Researcher: The target is the ferric-uptake regulator, a bacterial regulator of iron metabolism. What site are we considering?

Modeller: A surface of loops, strands and helices, with both hydrophobic and charged side chains. Every structure and outcome here is computed, and none is measured.

Researcher: The target sequence, possibly just one domain, is: MKFSKQRELILNAVRDNTVHPTADYIYDYLKKDNPNLSLGTVYRNLSQLVNHGFIQKVSIPGFPDRFDGNISEHNHMTCEICGNIQDIQCDTLRNIPSVISDELGLEITSCNVILQGICKNCKNKKM

The starting binder, a nanobody, is: QVQLVESGGALVQPGGSLRLSCAASGFTSPIGVARWYRQAPGKEREWVAGIHIEREIASYEDSVEGRFTISRDDARNTVYLQMNSLKPEDTAVYYCAARFVGDISENGFYWGQGTQVTVSS

A model of the two together, with the target as the first chain:
């Protein structure tokens, strides 16, 4: 994939923002220094970056899609109470594909685990 | 089909109170988790309050804590938001979202169409 200047700007904006930005957030973030940038251009480049594996798309039901510049295998927990998403990195989850592949004689090439629970902030606010 | 319908939105004076309702119909299991969101004109939708009914945990966005209370009926088919000490900045369309017990799907939350709350200054 060859990068235009605009595509590189959009990719860097996603990678520099650990809060899993929306397309609108990326547009607002870049528009100040790039007045000719359109929201449509941002959407198209985000789609192409997802399709080519440079970023991943994180979908929240009822909300705009978010984008994550960390393409290493990791999982997310969605808080059932507030809806916030956090990255979960633990060896147990990371090793699921290899453990199952070894046990069953398979070659698992991808794994996506979405965890649902209660985040620390909501749990501590009980009462 | 499963539907959520909000009601109770109205025009109120600052300092007033409202109770919003979110009634579920067409479901096969009770509500397990419910959330209230709000969206003011020109702003993104924001989370206001949520409840995990079985765990008996409720949480609130900082600006409404102490003023708003989320609750539910005994049959778990209606969720409420009691809003006290209302301020002009609480003016928004309020949306209810719920996930029913046993639903493990990625798109497990159902959404209502919203009810308008207006707090006049």
């Amino acid at each position: 994939m060859k990068f235009s200047k605009q595509r590189e700007l959009i990719l860097n904006a996603v990678r520099d923002n650990t809060v899993h930005p929306t397309a609108d957030y990326i547009y607002d973030y870049l528009k100040k220094d790039n007045p000719n940038l359109s929201l449509g251009t941002v959407y198209r480049n985000l789609s192409q970056l997802v399709n080519h594996g440079f970023i991943q798309k994180v979908s929240i039901p009822g909300f705009p899609d978010r984008f994550d510049g960390n393409i290493s295998e990791h999982n997310h927990m969605t808080c059932e109470i507030c809806g916030n998403i956090q990255d979960i990195q633990c060896d147990t989850l990371r090793n699921i594909p290899s453990v199952i592949s070894d046990e069953l004689g398979l070659e698992i090439t991808s794994c996506n685990v979405i965890l649902q629970g209660i985040c620390k902030n909501c749990k501590n606010k009980k009462m | 089909q499963v539907q959520l319908v909000e009601s109770g939105g109205a025009l109120v004076q600052p300092g007033g109170s409202l109770r919003l309702s979110c009634a579920a119909s067409g479901f096969t299991s009770p509500i397990g988790v419910a959330r209230w969101y709000r969206q003011a004109p020109g702003k993104e939708r924001e989370w206001v309050a949520g409840i995990h009914i079985e765990r008996e945990i409720a949480s609130y966005e900082d600006s409404v804590e102490g003023r708003f209370t989320i609750s539910r009926d005994d049959a778990r088919n209606t969720v409420y938001l009691q809003m006290n000490s209302l301020k002009p900045e609480d003016t928004a369309v309020y949306y209810c979202a719920a996930r029913f017990v046993g639903d493990i799907s990625e798109n497990g939350f159902y959404w209502g169409q919203g009810t308008q709350v207006t707090v006049s200054s």

Numbering is sequential along each chain, not by an antibody scheme. What happens with the binder substitutions Arg35→Leu in CDR1 and Gly50→Val in CDR2?

Modeller: The starting design has no reliable pose, so neither residue has known partners. Computed binding goes down. The mutant cannot be placed either, leaving no contacts to explain why.

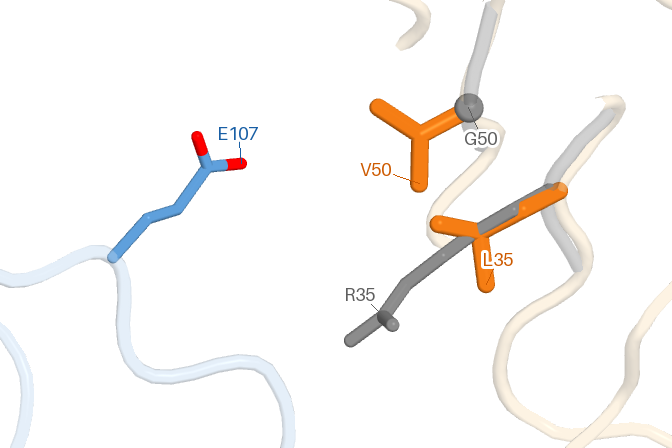
Arg35→Leu and Gly50→Val with target Glu107; close-ups show old side chains in gray, new ones in orange and target residues in blue. These views use one predicted model apiece and draw its polar contacts as dashes; the description keeps to bonds found in a majority of the models.

Researcher: What about Ile57→Leu with Ser59→Phe, both in CDR2?

Modeller: Their original contacts are also unknown. Predicted affinity decreases, so the start remains the incumbent. The pose is still too uncertain to suggest a cause.

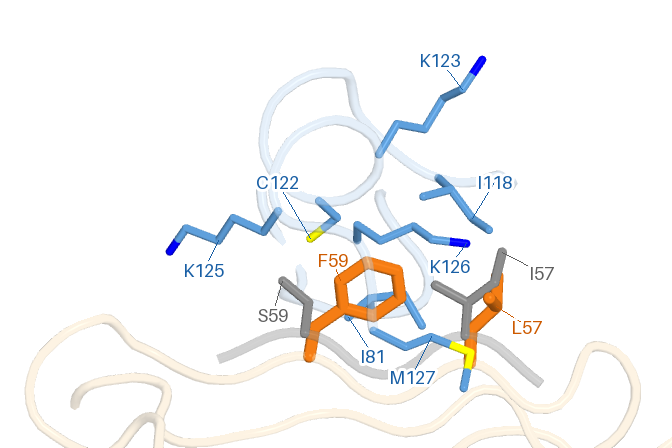
Ile57→Leu and Ser59→Phe with target Ile81, Ile118, Cys122 and Lys125.

Researcher: And Ile57→Leu alone?

Modeller: Again, Ile57 has no assignable partner. Computed binding goes up, making this the incumbent. A credible pose appears, with Leu57 against target Ile81, Ile118 and Lys123. Leucine branches farther from the backbone than isoleucine, which may fit this hydrophobic patch better. The comparison also implicates Phe59 in the previous loss.

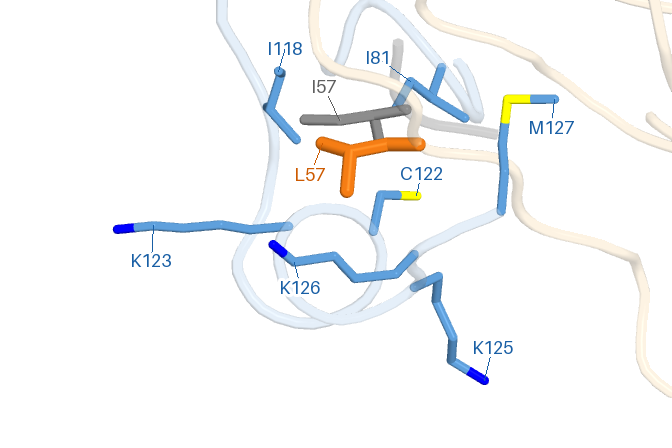
Ile57→Leu with target Ile81, Ile118 and Lys123.

Researcher: In CDR3, what does Ser105→Arg do?

Modeller: The backbone of Ser105 hydrogen-bonds to target Gln116. Predicted affinity is about the same, and the incumbent stays. Arg105 only grazes Gln116, and binder Glu106 loses its backbone bond there too, suggesting that these bonds are dispensable in this setting.

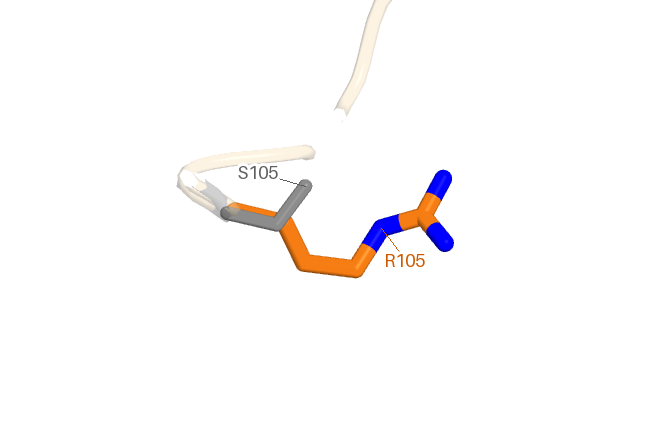
Ser105→Arg, with no target residue near enough to draw.

Researcher: And Ser105→Gln?

Modeller: This replaces the same serine, bonded to target Gln116. Computed binding hardly moves, so serine stays. Gln105 finds no lasting partner, another sign that this side chain contributes little.

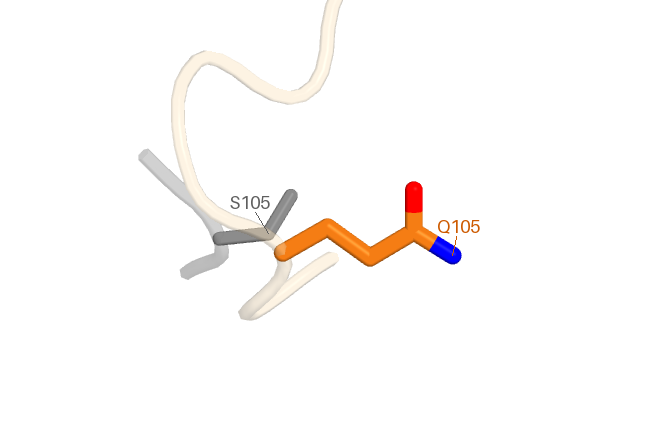
Ser105→Gln, with no target residue within drawing range.

Researcher: How about Val33→Ala in CDR1 with Glu54→Arg in CDR2?

Modeller: Val33 rests against target Glu80, while Glu54 has no stable contact. Predicted affinity decreases, and the pose becomes uncertain. Lost packing or the charge reversal could be responsible.

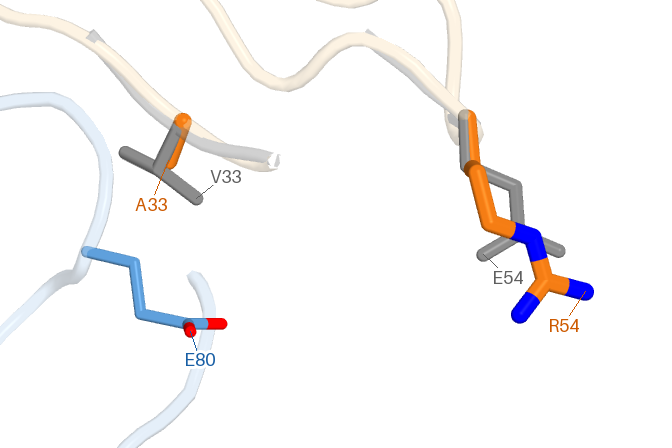
Val33→Ala and Glu54→Arg with target Glu80.

Researcher: What of Arg35→Tyr with Ala58→Tyr?

Modeller: Arg35 hydrogen-bonds to the backbone of target Cys79 and Glu80, and Ala58 in CDR2 pairs backbone to backbone with target Lys125. Computed binding goes down, with no dependable pose. Tyrosine may fail to replace arginine's hydrogen-bond donors, or either ring may crowd the interface.

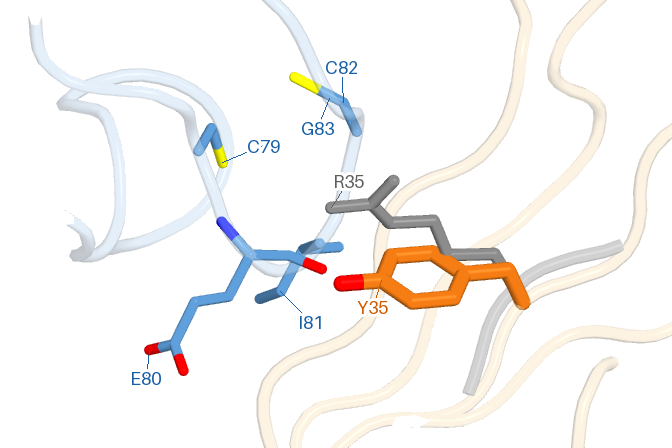
Arg35→Tyr with target Cys79 through Gly83.

Researcher: And Arg35→Ser with Gly50→Val?

Modeller: Arg35 holds that same target backbone, and Gly50 brushes target Ile81. Predicted affinity decreases sharply. The mutant cannot be placed reliably. Serine is probably too short for those bonds, and valine may not fit where glycine sits.

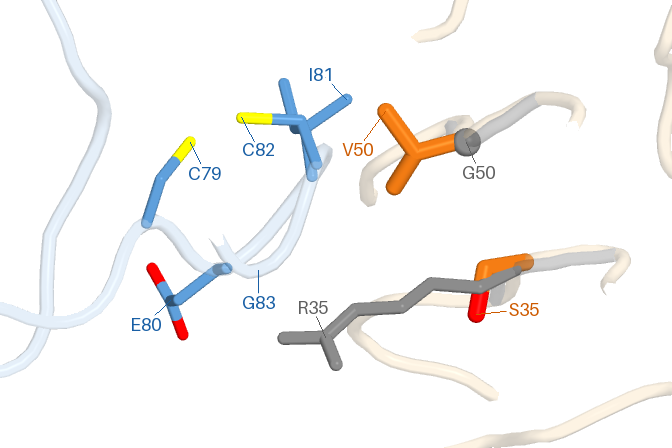
Arg35→Ser and Gly50→Val with target Cys79 through Gly83.

Researcher: What does Arg99→Lys do in CDR3?

Modeller: Arg99 forms a salt bridge with target Glu80 and a hydrogen bond with target Gln116. Computed binding is essentially unchanged, and arginine is kept. Lysine makes both interactions, so either positive side chain seems to serve.

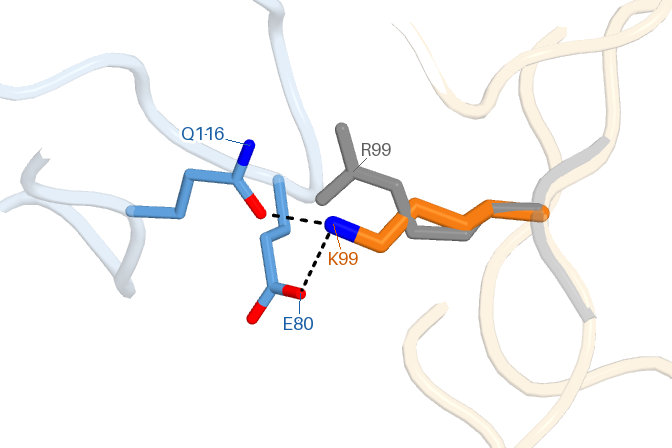
Arg99→Lys with target Glu80 and Gln116.

Researcher: And Glu106→Arg with Phe109→Asn, in the same loop?

Modeller: Glu106 lies against target Ile114 and bonds through its backbone to Gln116, while Phe109 skims target Glu80. Predicted affinity stays about level, so the incumbent holds. Both new residues lightly touch target Pro61, and Asn109 also reaches Phe63. Binder Trp111 gains a bond to the backbone of target Gly62, while binder Arg35 loses its bond to Cys79. The gains and losses may cancel.

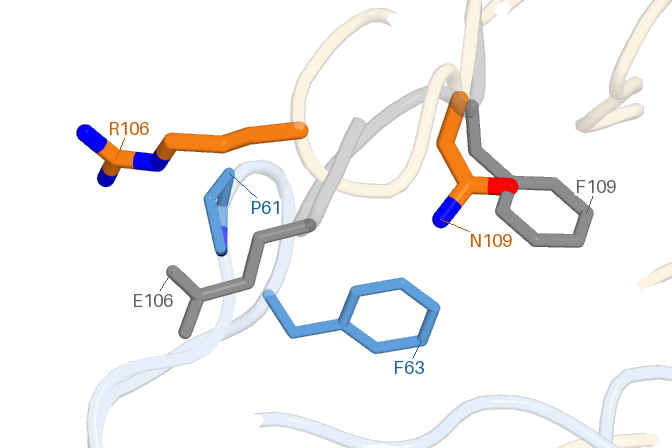
Glu106→Arg and Phe109→Asn with target Pro61 and Phe63.

Researcher: What about Ser105→Arg with Glu106→Leu?

Modeller: Both old residues bond through their backbones to target Gln116, and Glu106 also contacts Ile114. Computed binding goes up, and both substitutions carry forward. Leu106 nestles against target Pro61, Ile114 and Gln116, whereas Arg105 scarcely reaches Gln116. Binder Glu44 also approaches the like-charged target Asp28. Since Arg105 alone changes little, the likely source is leucine, which suits a largely nonpolar patch better than glutamate.

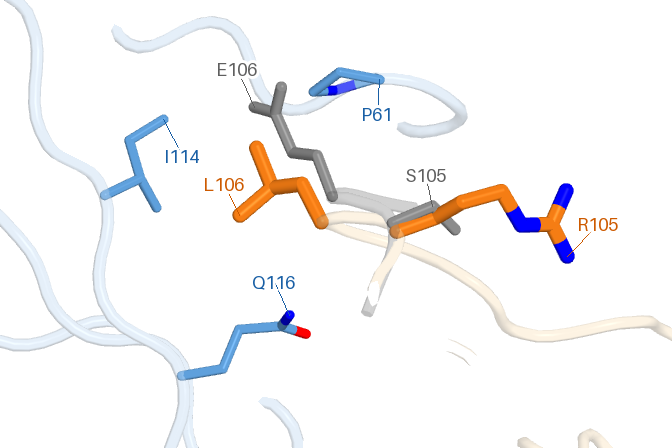
Ser105→Arg and Glu106→Leu with target Pro61, Ile114 and Gln116.

Researcher: How does Val33→His fare?

Modeller: Val33 still sits against target Glu80. There is no real change in predicted affinity, so valine stays. Histidine keeps that contact, and binder Arg35 and Tyr37 gain packing with target Glu80 and Phe63, respectively. Binder Glu44 leaves target Asp28, but binder Ser59 loses target Cys122 and Lys125, perhaps an even trade.

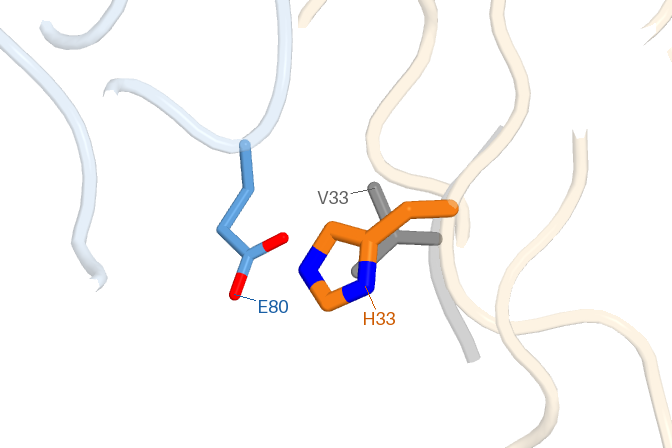
Val33→His with target Glu80.

Researcher: And Ser59→Leu with Leu106→Tyr?

Modeller: Ser59 touches target Cys122 and Lys125, and Leu106 covers target Pro61, Ile114 and Gln116. Computed binding goes down steeply, and no trustworthy pose remains. Either larger side chain could overfill its space.

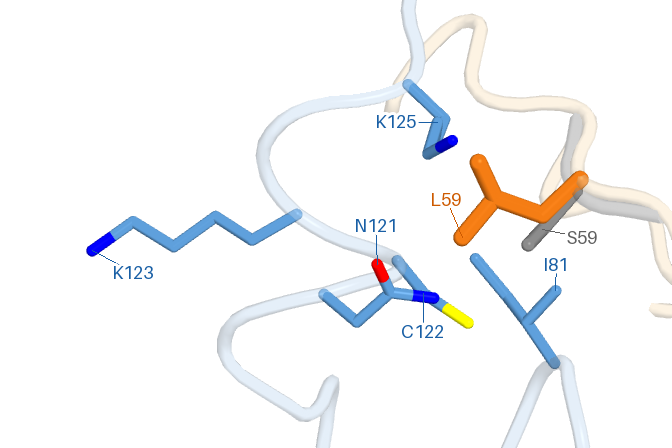
Ser59→Leu with target Ile81, Cys122, Lys123 and Lys125.

Researcher: What if Ser59→Leu comes with Glu56→Arg?

Modeller: Ser59 has those same partners, and Glu56 pairs its backbone with that of target Met127. Predicted affinity decreases greatly, again without a clear pose. Every mutant enlarging position 59 so far loses ground, which suggests limited room, although the charge reversal could contribute here.

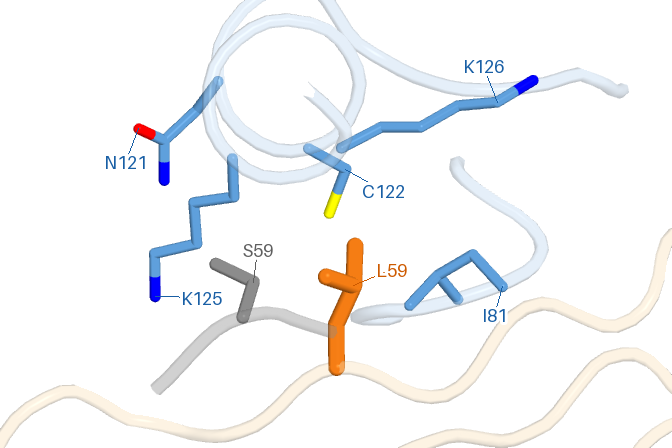
Ser59→Leu with target Ile81, Cys122, Lys125 and Lys126.

Researcher: What about Arg55→Leu with Arg99→Ser?

Modeller: Arg55 in CDR2 leans on target Ile118, and Arg99 makes its salt bridge to target Glu80. Computed binding holds roughly steady, and neither substitution is kept. Leu55 retains the Ile118 contact, though binder Leu57 loses it, and Ser99 has no consistent partner. The salt bridge appears dispensable, unless Leu55 compensates for it.

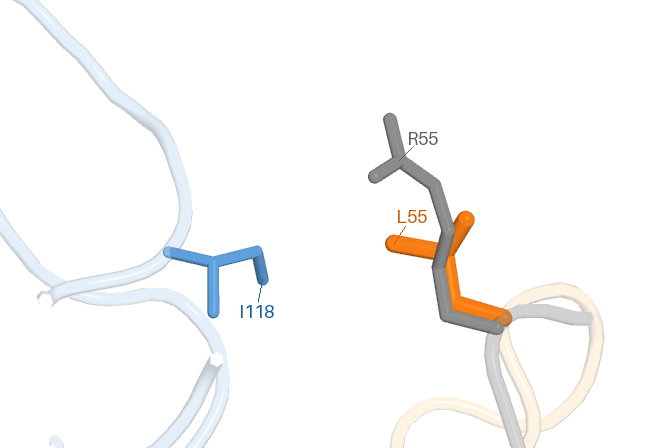
Arg55→Leu with target Ile118.

Researcher: And Ala58→Glu?

Modeller: Ala58 shares a backbone hydrogen bond with target Lys125. Predicted affinity decreases. Glu58 contacts target Met127 instead, and binder Ser59 also loses Lys125. The longer, charged side chain probably disturbs the backbone pairing, despite the lysine nearby.

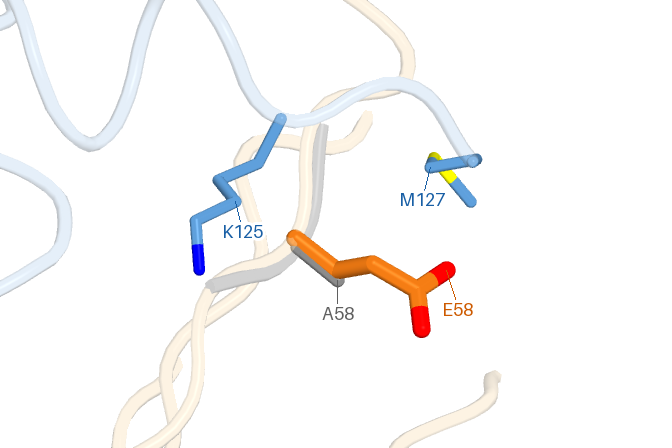
Ala58→Glu with target Lys125 and Met127.

Researcher: How about Gly50→Leu with Arg55→Tyr?

Modeller: Gly50 just reaches target Ile81, and Arg55 lies on target Ile118. Computed binding goes down a long way, and the pose is unresolved. Crowding at position 50 would fit both valine mutants too, but none of these isolates it.

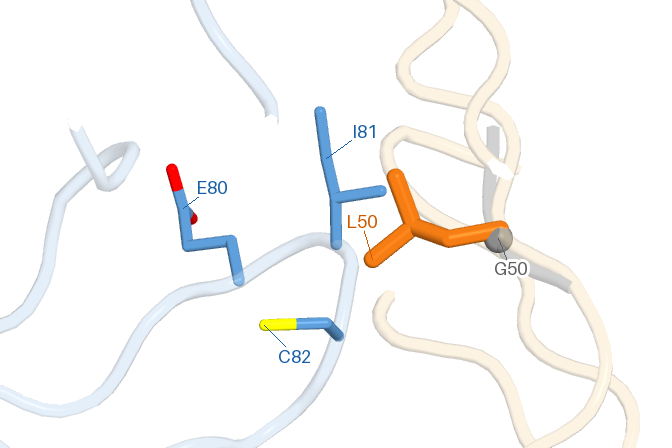
Gly50→Leu with target Glu80, Ile81 and Cys82.

Researcher: What happens with Ile104→Thr and Asn107→Gly in CDR3?

Modeller: Ile104 grazes target Gln116, and Asn107 rests on target Phe63. Predicted affinity increases greatly, and this mutant becomes the incumbent. Thr104 remains a marginal contact, but the Gly107 backbone bonds to Gln116, and binder Phe109 settles against Phe63. Binder Glu44 also moves away from target Asp28. Glycine's flexibility may let the loop seat better, though the two substitutions cannot be separated.

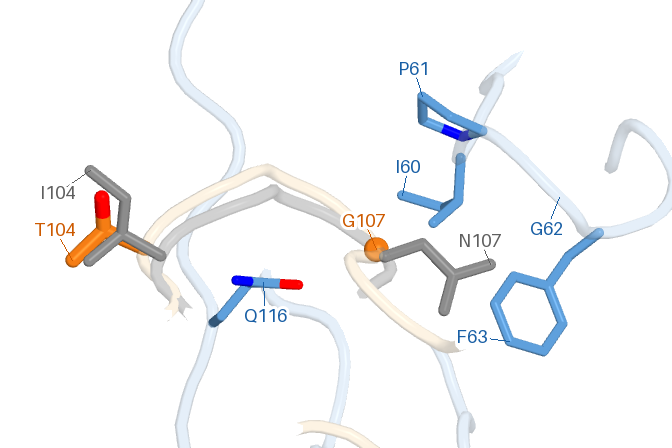
Ile104→Thr and Asn107→Gly with target Ile60 through Phe63 and Gln116.

Researcher: Which design is best overall?

Modeller: That one, carrying Ile57→Leu, Ile104→Thr, Ser105→Arg, Glu106→Leu and Asn107→Gly. Its predicted affinity is far above the start's, with moderate confidence in the modelled interface. Its sequence is: QVQLVESGGALVQPGGSLRLSCAASGFTSPIGVARWYRQAPGKEREWVAGIHIERELASYEDSVEGRFTISRDDARNTVYLQMNSLKPEDTAVYYCAARFVGDTRLGGFYWGQGTQVTVSS

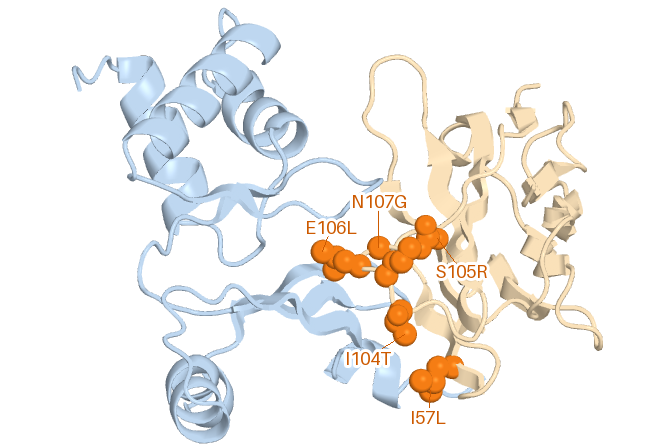
The whole final complex, with the target pale blue, the binder pale orange and side chains that differ from the start as orange spheres.

Researcher: So what does this target want from a binder?

Modeller: The predictions favor two aliphatic anchors: binder Leu57 against target Ile81, Ile118, Lys123 and Lys126, and binder Leu106 against target Ile60, Pro61, Ile114 and Gln116. They also favor Thr104 with Gly107, in a CDR3 whose backbone bonds to target Gln116. In that model, the binder aromatics Tyr37, Phe109 and Trp111 gather on target Phe63, while binder Trp47 covers target Ile81 and Cys82.

Hydrogen bonds to the target's backbone seem worth preserving, from binder Arg35 to Cys79 and Glu80, and from the backbones of binder Glu56 and Ala58 to Met127 and Lys125. Binder positions 99 and 105 appear tolerant, and 33 accepts histidine.

The predictions argue against glutamate at binder position 58. Less firmly, since the evidence comes from paired substitutions, they favor keeping Arg35 and avoiding bulky replacements for Gly50 and Ser59.